# Fitting a nanobody to a dirigent protein

The target is a dirigent protein, or possibly one domain of it, from the plant family Euphorbiaceae.

Target sequence: MKGKVFFTWVMILCVVKLNVQGEYHTETVPAIPMKEKITKLSFFYHVNLGGKIPTAVQIAQPNVTRDERQFLPFGTLFAVNNALRVGTKPTSKLIGRAKGLTLAASQEDDKHLILVNYQDIGFITGKFNGSSFIVCSRDPIFEPEHELAVVGGRQKLRMVTGFVKVQTVFIDFASGYGVFKYDVTLFQRLRLASSTDINQYDIV

Starting nanobody sequence: QVQLQESGGGLVQAGGSLRLSCAASGSVNSNYVTTWYRQAPGKQREWVATMLVDGSTLYASSVEGRFTLSRDNAKNTVYLQMNSLKPEDTAVYYCNLIQGFYFYWGQGTQVTVSS

Structure prediction before any mutation:
Amino acid sequence: MKGKVFFTWVMILCVVKLNVQGEYHTETVPAIPMKEKITKLSFFYHVNLGGKIPTAVQIAQPNVTRDERQFLPFGTLFAVNNALRVGTKPTSKLIGRAKGLTLAASQEDDKHLILVNYQDIGFITGKFNGSSFIVCSRDPIFEPEHELAVVGGRQKLRMVTGFVKVQTVFIDFASGYGVFKYDVTLFQRLRLASSTDINQYDIV
Amino acid sequence: QVQLQESGGGLVQAGGSLRLSCAASGSVNSNYVTTWYRQAPGKQREWVATMLVDGSTLYASSVEGRFTLSRDNAKNTVYLQMNSLKPEDTAVYYCNLIQGFYFYWGQGTQVTVSS
């Protein structure tokens, strides 16, 4: 989106003069050549619903009569700010946050609990500091190994797609604390730089 | 409804073994998650081990390599085999089961490991 504003504005000005009345601004240009890049990264995802400083809090639940022993009733919604760390210990170096929503989306006809995650996975250190990728995905937390879908990204991770392989390190359902290994594979289409240096980072 | 009954606790010398059982009765199917917790006097409840719906097992670092979960589906029973027991394993052990999105708890069984 950014980085080519000058070129984009010149093209916009030409188009705008032709399509002013009653329309929003548009510009259509021929596609430019792109290179696909694969990025792999790994970290540990820490969730904590309890204690003095929880990283996930319930913000909604269904207003219907239910068995009081029900674990994560259908329609339960959490706001999340879960920690991304280099290791499995809660004292391990913090490298980012997963921010967003988690929804309990199973009913009695499902075999097991399914969560749906809507999360921005952002970094505060390293190569991708200030960048993030977006997970919008089914999350079957009772399965020890599973996959999450990556549907987009921001900044240095603009236009990524991909997947996360999730491995449960441990999970304490009663206390609401868990640690998961995230093995991330990202595919990104990047504009080709000048003809001689395709390893440059200037992605549009 | 599901009811849980733990058994197999007792007094054992350090280095010894015990097998705890968590027997589920009532409306039980094969899609449940079983977790063992333990609580020593004056301490907070500690997660010990979990068996997930596909039979996969997860262990706390303090017990990994010494404790083993197994399941007998015909008896709706999950076992915790505890080997190389240490005095710090002394606690009341609780079984927790999640089925149909509900928690169920047992009453607990005492494990005492003498030095």

The site on the target combines three loop segments, D67 to F74, S106 to L113 and F142 to P144, with a strand from T168 to D172 that leads into F173 and A174. Numbering runs sequentially along each chain and follows no antibody scheme. Every structure and binding effect described here is computed, not measured.

Each round makes one or two replacements in the current lead, the best design so far. They fall in the nanobody's three binding loops, CDR1, CDR2 and CDR3.

## CDR3 and the target's phenylalanines

The binder's Y102 rests against the target's D67, R69 and Q70. Beside it, F103 touches the target's F71 and A174 and makes a backbone hydrogen bond with R69. Does Y to Q at position 102, with F to W at position 103, improve binding, or is it a liability?

It is a predicted liability. The variant has no reliable modelled placement, so its contacts are unknown. Losing one ring or enlarging the other could be responsible.

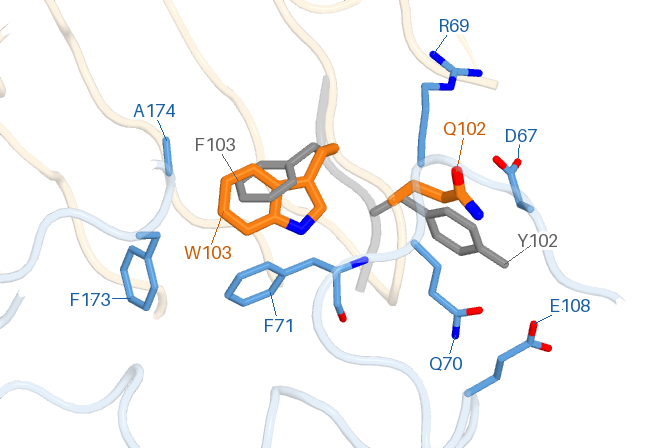
Y to Q at 102 and F to W at 103, laid onto the lead's pose, with old side chains gray, new ones orange and target residues, including R69, Q70 and F71, blue. Each close-up shows one of several predicted models, with close polar atoms joined by dashes; the description keeps to bonds found in a majority of the models.

The binder's I98 lies against the target's F142 and F173. With I to V at position 98 and F to Y at position 103, does the variant bind more tightly than the current lead?

No, predicted binding is weaker. Position 98 loses a carbon while 103 gains a hydroxyl near nonpolar surface, but without a dependable structure neither can be singled out.

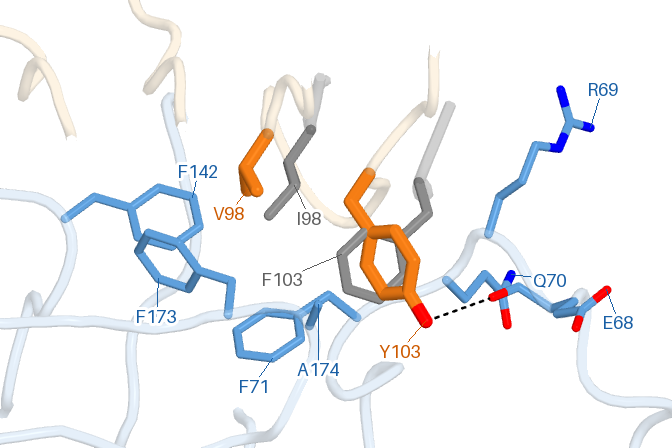
I to V at 98 and F to Y at 103, near the target's F71, F142 and F173.

From CDR1, V33 also meets the target's F142 and F173. Does V to S at position 33 strengthen binding?

No, computed binding gets weaker. The new contacts are uncertain, but a small polar serine is probably a poor partner for two oily rings.

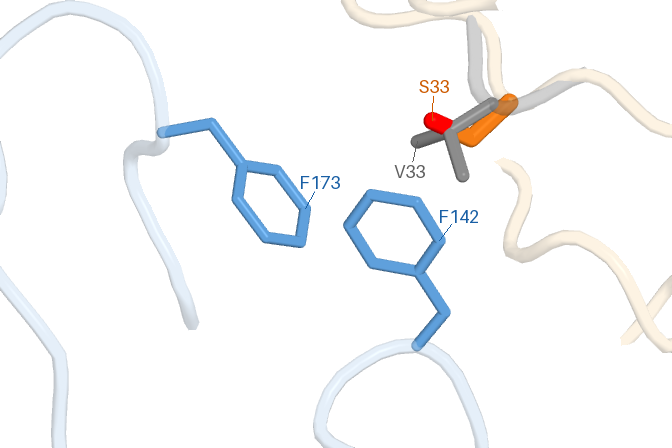
V to S at 33, laid onto the lead's pose beside the target's F142 and F173.

In CDR2, L58 only grazes the target's strand from T168 to I171. Is L to F at position 58, with F to I at position 103, an improvement or a liability?

The prediction makes it a liability, with no clear binding geometry. A bulkier ring by the strand or a branched chain at 103 might fit poorly.

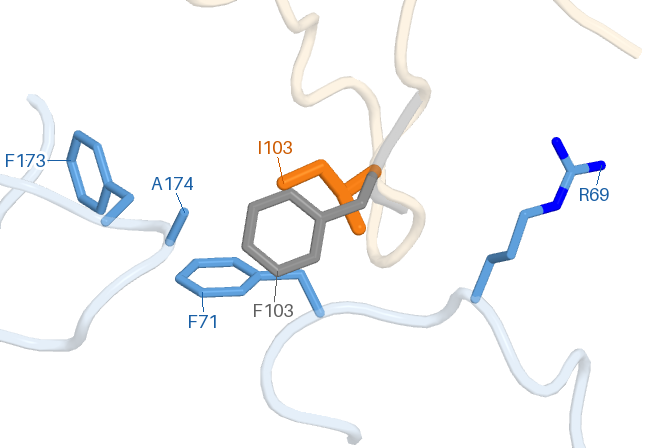
F to I at 103, laid onto the lead's pose by the target's R69, F71, F173 and A174.

## CDR2 and the tip of CDR3

The binder's V53 touches the target's F142, while Y102 lies along the target's D67, R69 and Q70. Does a variant with V to I at position 53 and Y to H at position 102 bind more tightly?

No, predicted binding is essentially unchanged, and the lead stays. I53 reaches the target's H112 as well as F142, and H102 keeps the tyrosine's partners, though the binder's F103 loses touch with the target's A174. Another polar ring seems acceptable at 102.

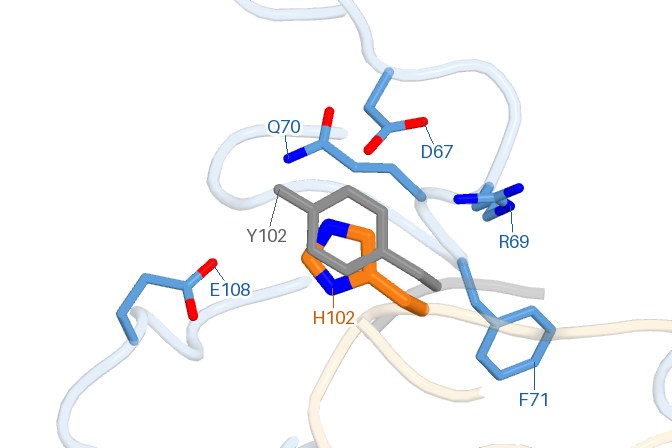
Y to H at 102, beside the target's D67, R69 and Q70.

Return to the binder's L58, skimming the strand, and I98, against the target's F142 and F173. Does L to Y at position 58, with I to M at position 98, strengthen binding?

No, it is expected to weaken. Both side chains become longer and might crowd the interface, although no trustworthy structure shows this.

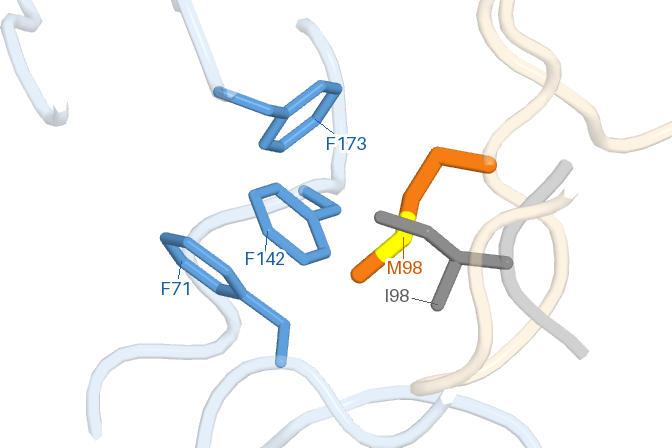
I to M at 98, among the target's F71, F142 and F173.

The binder's F101 contacts the target's S106, Q107, E108, H112 and L113, and its backbone hydrogen-bonds to that of F71. Does F to Y at position 101, with V to D at position 53 beside the target's F142, help or hurt?

It is a large predicted liability, and the binder's placement is unresolved. A charged aspartate against a nonpolar ring is one plausible cost, and burying the tyrosine's hydroxyl is another.

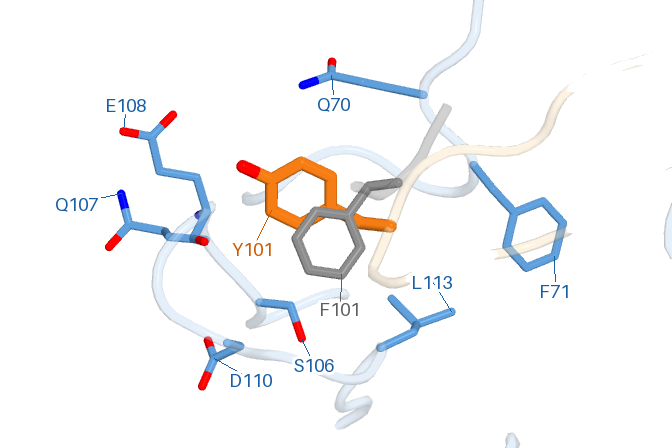
F to Y at 101, near the target's F71, S106, Q107 and E108.

The binder's L52 sits on the target's P144 and F173, and its Y102 adjoins the target's R69. With L to V at position 52 and Y to R at position 102, is binding tighter than the current lead's?

No, it is computed to be far weaker. With no reliable structure, we can only suspect that valine falls short of its partners or that the new arginine repels R69.

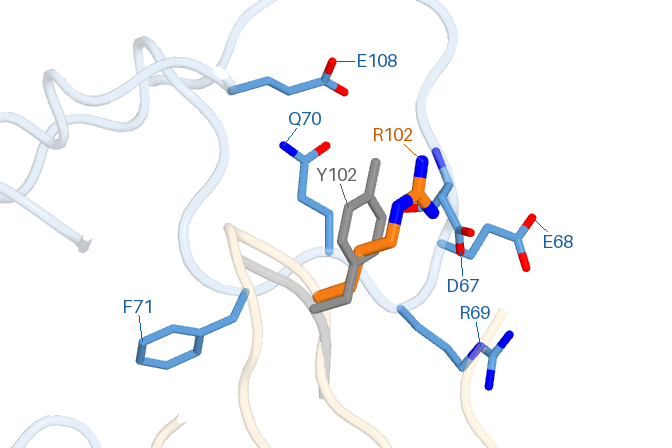
Y to R at 102, laid onto the lead's pose by the target's D67, R69 and Q70.

Now consider the binder's F101 alone, with its ring against the target's S106 to L113 loop. Does F to L at position 101 strengthen binding?

No, modelled binding gets weaker. No dependable contacts are available to explain why, and leucine is still hydrophobic, so shape may matter here.

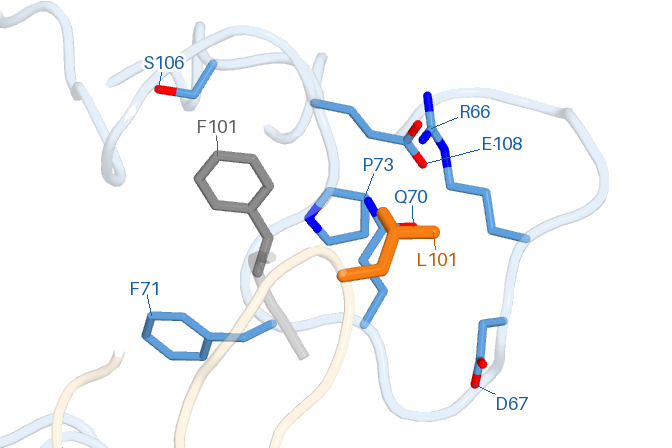
F to L at 101, laid onto the lead's pose near the target's Q70, F71, P73 and S106.

## CDR1, CDR3 and the loops around F71 and H112

The binder's N31 has no consistent partner, while its F103 touches the target's F71 and A174. Does N to Y at position 31, with F to M at position 103, improve binding, or is it a liability?

It greatly improves predicted binding, and this variant becomes the current lead. Y31 meets the target's K111 and H112. M103 keeps the old contacts, including the backbone bond to R69, and adds the target's F173. Nearby, the binder's F101 trades the target's L113 for Q70 and P73, and Y102 reaches the target's E108.

Tyrosine may supply new contact surface while flexible methionine settles between rings. The round does not separate their contributions.

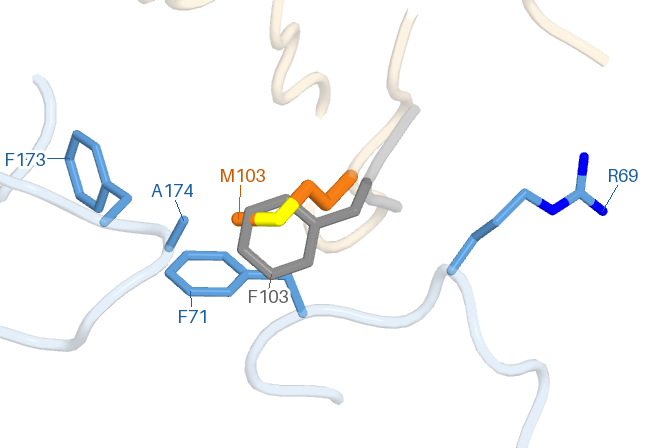
F to M at 103, with the target's R69, F71, F173 and A174.

In this lead, I98 touches the target's F71, F142 and F173, and F101 touches the target's Q70, P73 and S106 to E108. Does a variant with I to V at position 98 and F to I at position 101 bind more tightly?

Yes, it is predicted to, and both replacements are carried forward. V98 keeps the same partners. I101 fits against the target's Q70, L72, S106 and E108 and retains the backbone bond to F71. The binder's Y102 shifts its hydrogen bond from the target's E108 to Q70, and S56 eases away from the target's P144.

Valine at 98 was earlier part of a losing pair, a reminder that a pair's result is no verdict on either member.

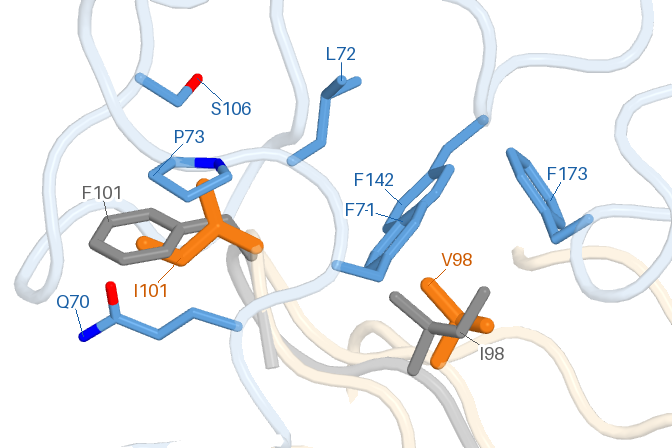
I to V at 98 and F to I at 101, near the target's F71, L72, F142 and F173.

With I101 against those target loops, the binder's Y104 leans on the target's R69. Does I to F at position 101, with Y to F at position 104, strengthen binding?

No, computed binding gets weaker. F101 adds the target's P73 and Q107, F104 still meets R69, and Y102 regains its hydrogen bond to E108. These contacts do not explain the loss, and touching more residues need not mean fitting better.

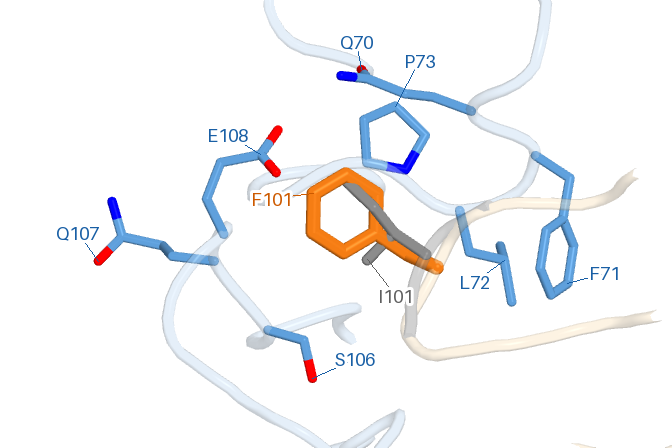
I to F at 101, beside the target's L72, P73, S106 and Q107.

The binder's Y31 lies on the target's K111 and H112, and I101 reaches between the target's L72 and S106. Is Y to I at position 31, with I to G at position 101, a gain or a liability?

It is a severe liability in the prediction. I31 keeps the same partners, but G101 makes only backbone hydrogen bonds, to the target's F71 and L72. The binder's Y102 also loses its hydrogen bond to Q70 and its contact with E108. Removing the side chain at 101 probably leaves a gap and loosens CDR3, though the change at 31 may contribute.

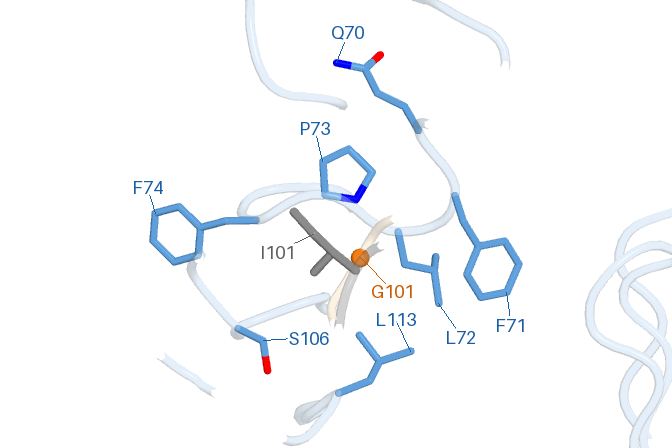
I to G at 101, near the target's Q70, F71, L72 and S106.

## The edges of the site

The binder's G100 brushes the target's F71, D110, K111, L113 and F142. Does G to A at position 100 give tighter binding than the current lead?

No, modelled binding is essentially unchanged, so glycine stays. Alanine also comes near the target's H112, but all its contacts remain glancing, which may be why the added methyl earns little.

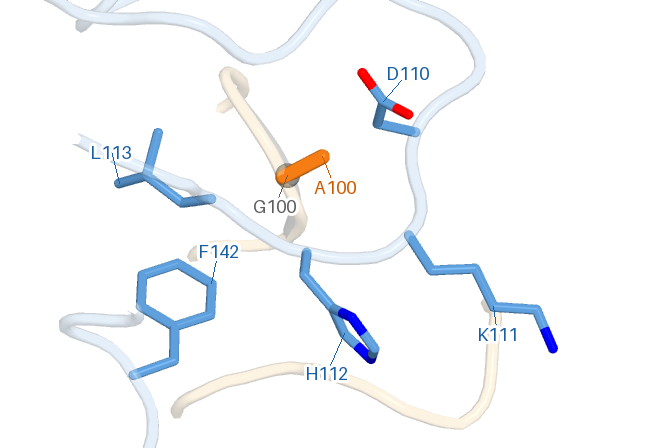
G to A at 100, with the target's D110 to L113 and F142.

In CDR2, S56 now just skims the target's P144, and L58 rests on the target's V169. Does S to A at position 56, with L to I at position 58, strengthen binding?

No, predicted binding stays about the same, and neither replacement is kept. A56 settles onto P144, I58 holds V169, and the binder's Y102 picks up the target's D67. This edge seems to tolerate modest changes.

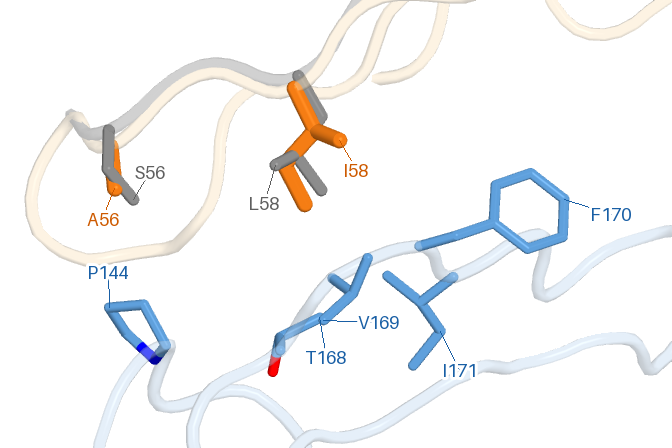
S to A at 56 and L to I at 58, by the target's P144 and T168 to I171.

## From the R69 loop to F142 and F173

The binder's Y102 touches the target's R69, Q70 and E108 and hydrogen-bonds to Q70, while M103 lies against the target's F71, F173 and A174. Does Y to A at position 102, with M to N at position 103, improve binding or impair it?

It sharply impairs predicted binding. A102 hardly reaches the target, and N103 keeps only F71 and the backbone bond to R69. The binder's V98 also loses the target's F173. The backbone bond apparently cannot make up for lost side-chain packing.

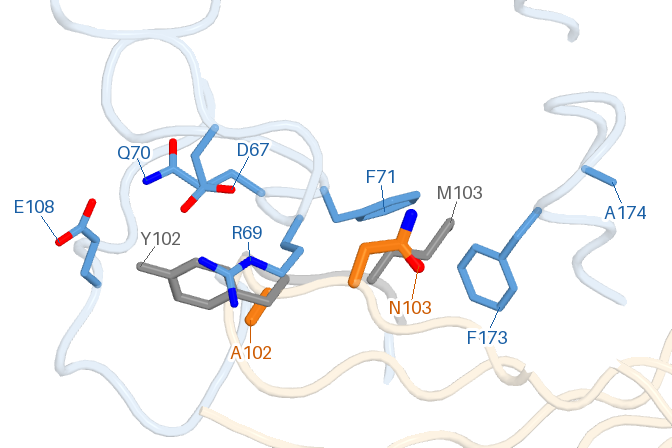
Y to A at 102 and M to N at 103, near the target's R69, Q70, F71 and F173.

The binder's G100 sits close to the target's D110, and Y102 touches the target's E108. With G to D at position 100 and Y to E at position 102, does the variant bind more tightly?

No, it is expected to bind far more weakly, and its placement is uncertain. The new negative charges may be repelled by those acidic target residues, and the tyrosine ring is lost too.

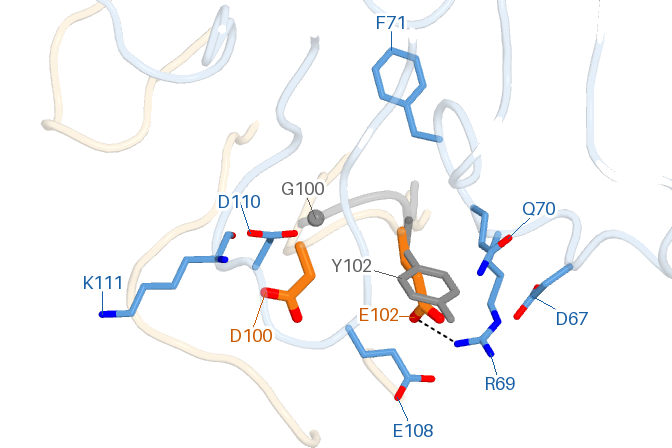
G to D at 100 and Y to E at 102, near the target's D67, R69, E108 and D110.

The binder's V33 still rests on the target's F142 and F173. Does V to I at position 33 strengthen binding?

Yes, it strengthens predicted binding and gives a new lead. I33 touches the same rings, and its extra carbon probably fills the space beside them better. That reading also fits the loss with serine.

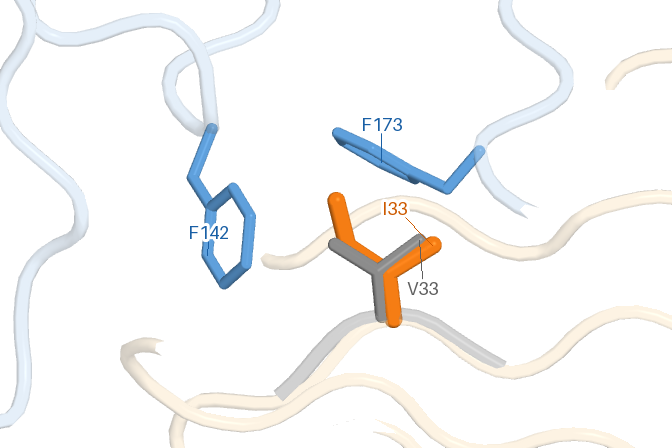
V to I at 33, against the target's F142 and F173.

## The interface as a whole

The best design carries Y31, I33, V98, I101 and M103, and is predicted to bind far better than the starting nanobody.

Its sequence: QVQLQESGGGLVQAGGSLRLSCAASGSVNSYYITTWYRQAPGKQREWVATMLVDGSTLYASSVEGRFTLSRDNAKNTVYLQMNSLKPEDTAVYYCNLVQGIYMYWGQGTQVTVSS

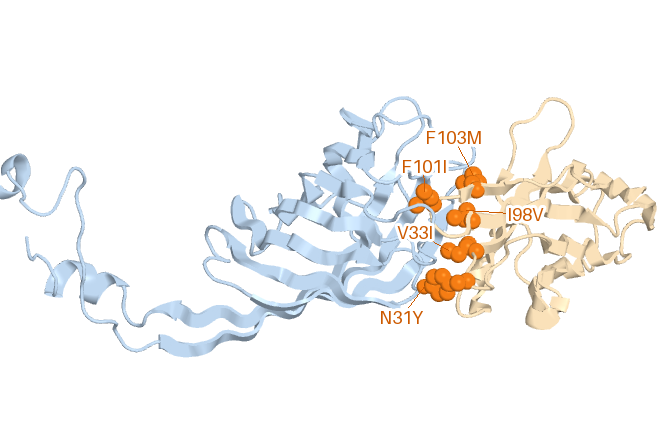
The final complex, with the target pale blue, the binder pale orange and side chains that differ from the start as orange spheres.

The predictions favor nonpolar, non-aromatic side chains against the target's F71, F142 and F173: isoleucine at binder position 33, valine at 98 and methionine at 103. They also favor isoleucine at 101, between the target's loops, and tyrosine at 31, beside the target's H112. Only the gain at 33 is isolated, as the others arrive in pairs.

The favored design keeps backbone hydrogen bonds from binder positions 101 and 103 to the target's F71 and R69. Between them sits a polar ring, tyrosine at 102, for which histidine appears a tolerable substitute in the starting design. Outside the CDRs, the binder's Q1, Y37, W47 and W105 contact the target's R69, F170, D172 and A174, though no round tests them.

The predictions argue against serine at 33 and, at least in the starting design, leaucine at 101. With less certainty, since the evidence comes from pairs, they also disfavor stripping bulk from positions 101 to 103 and placing charges at 53, 100 or 102.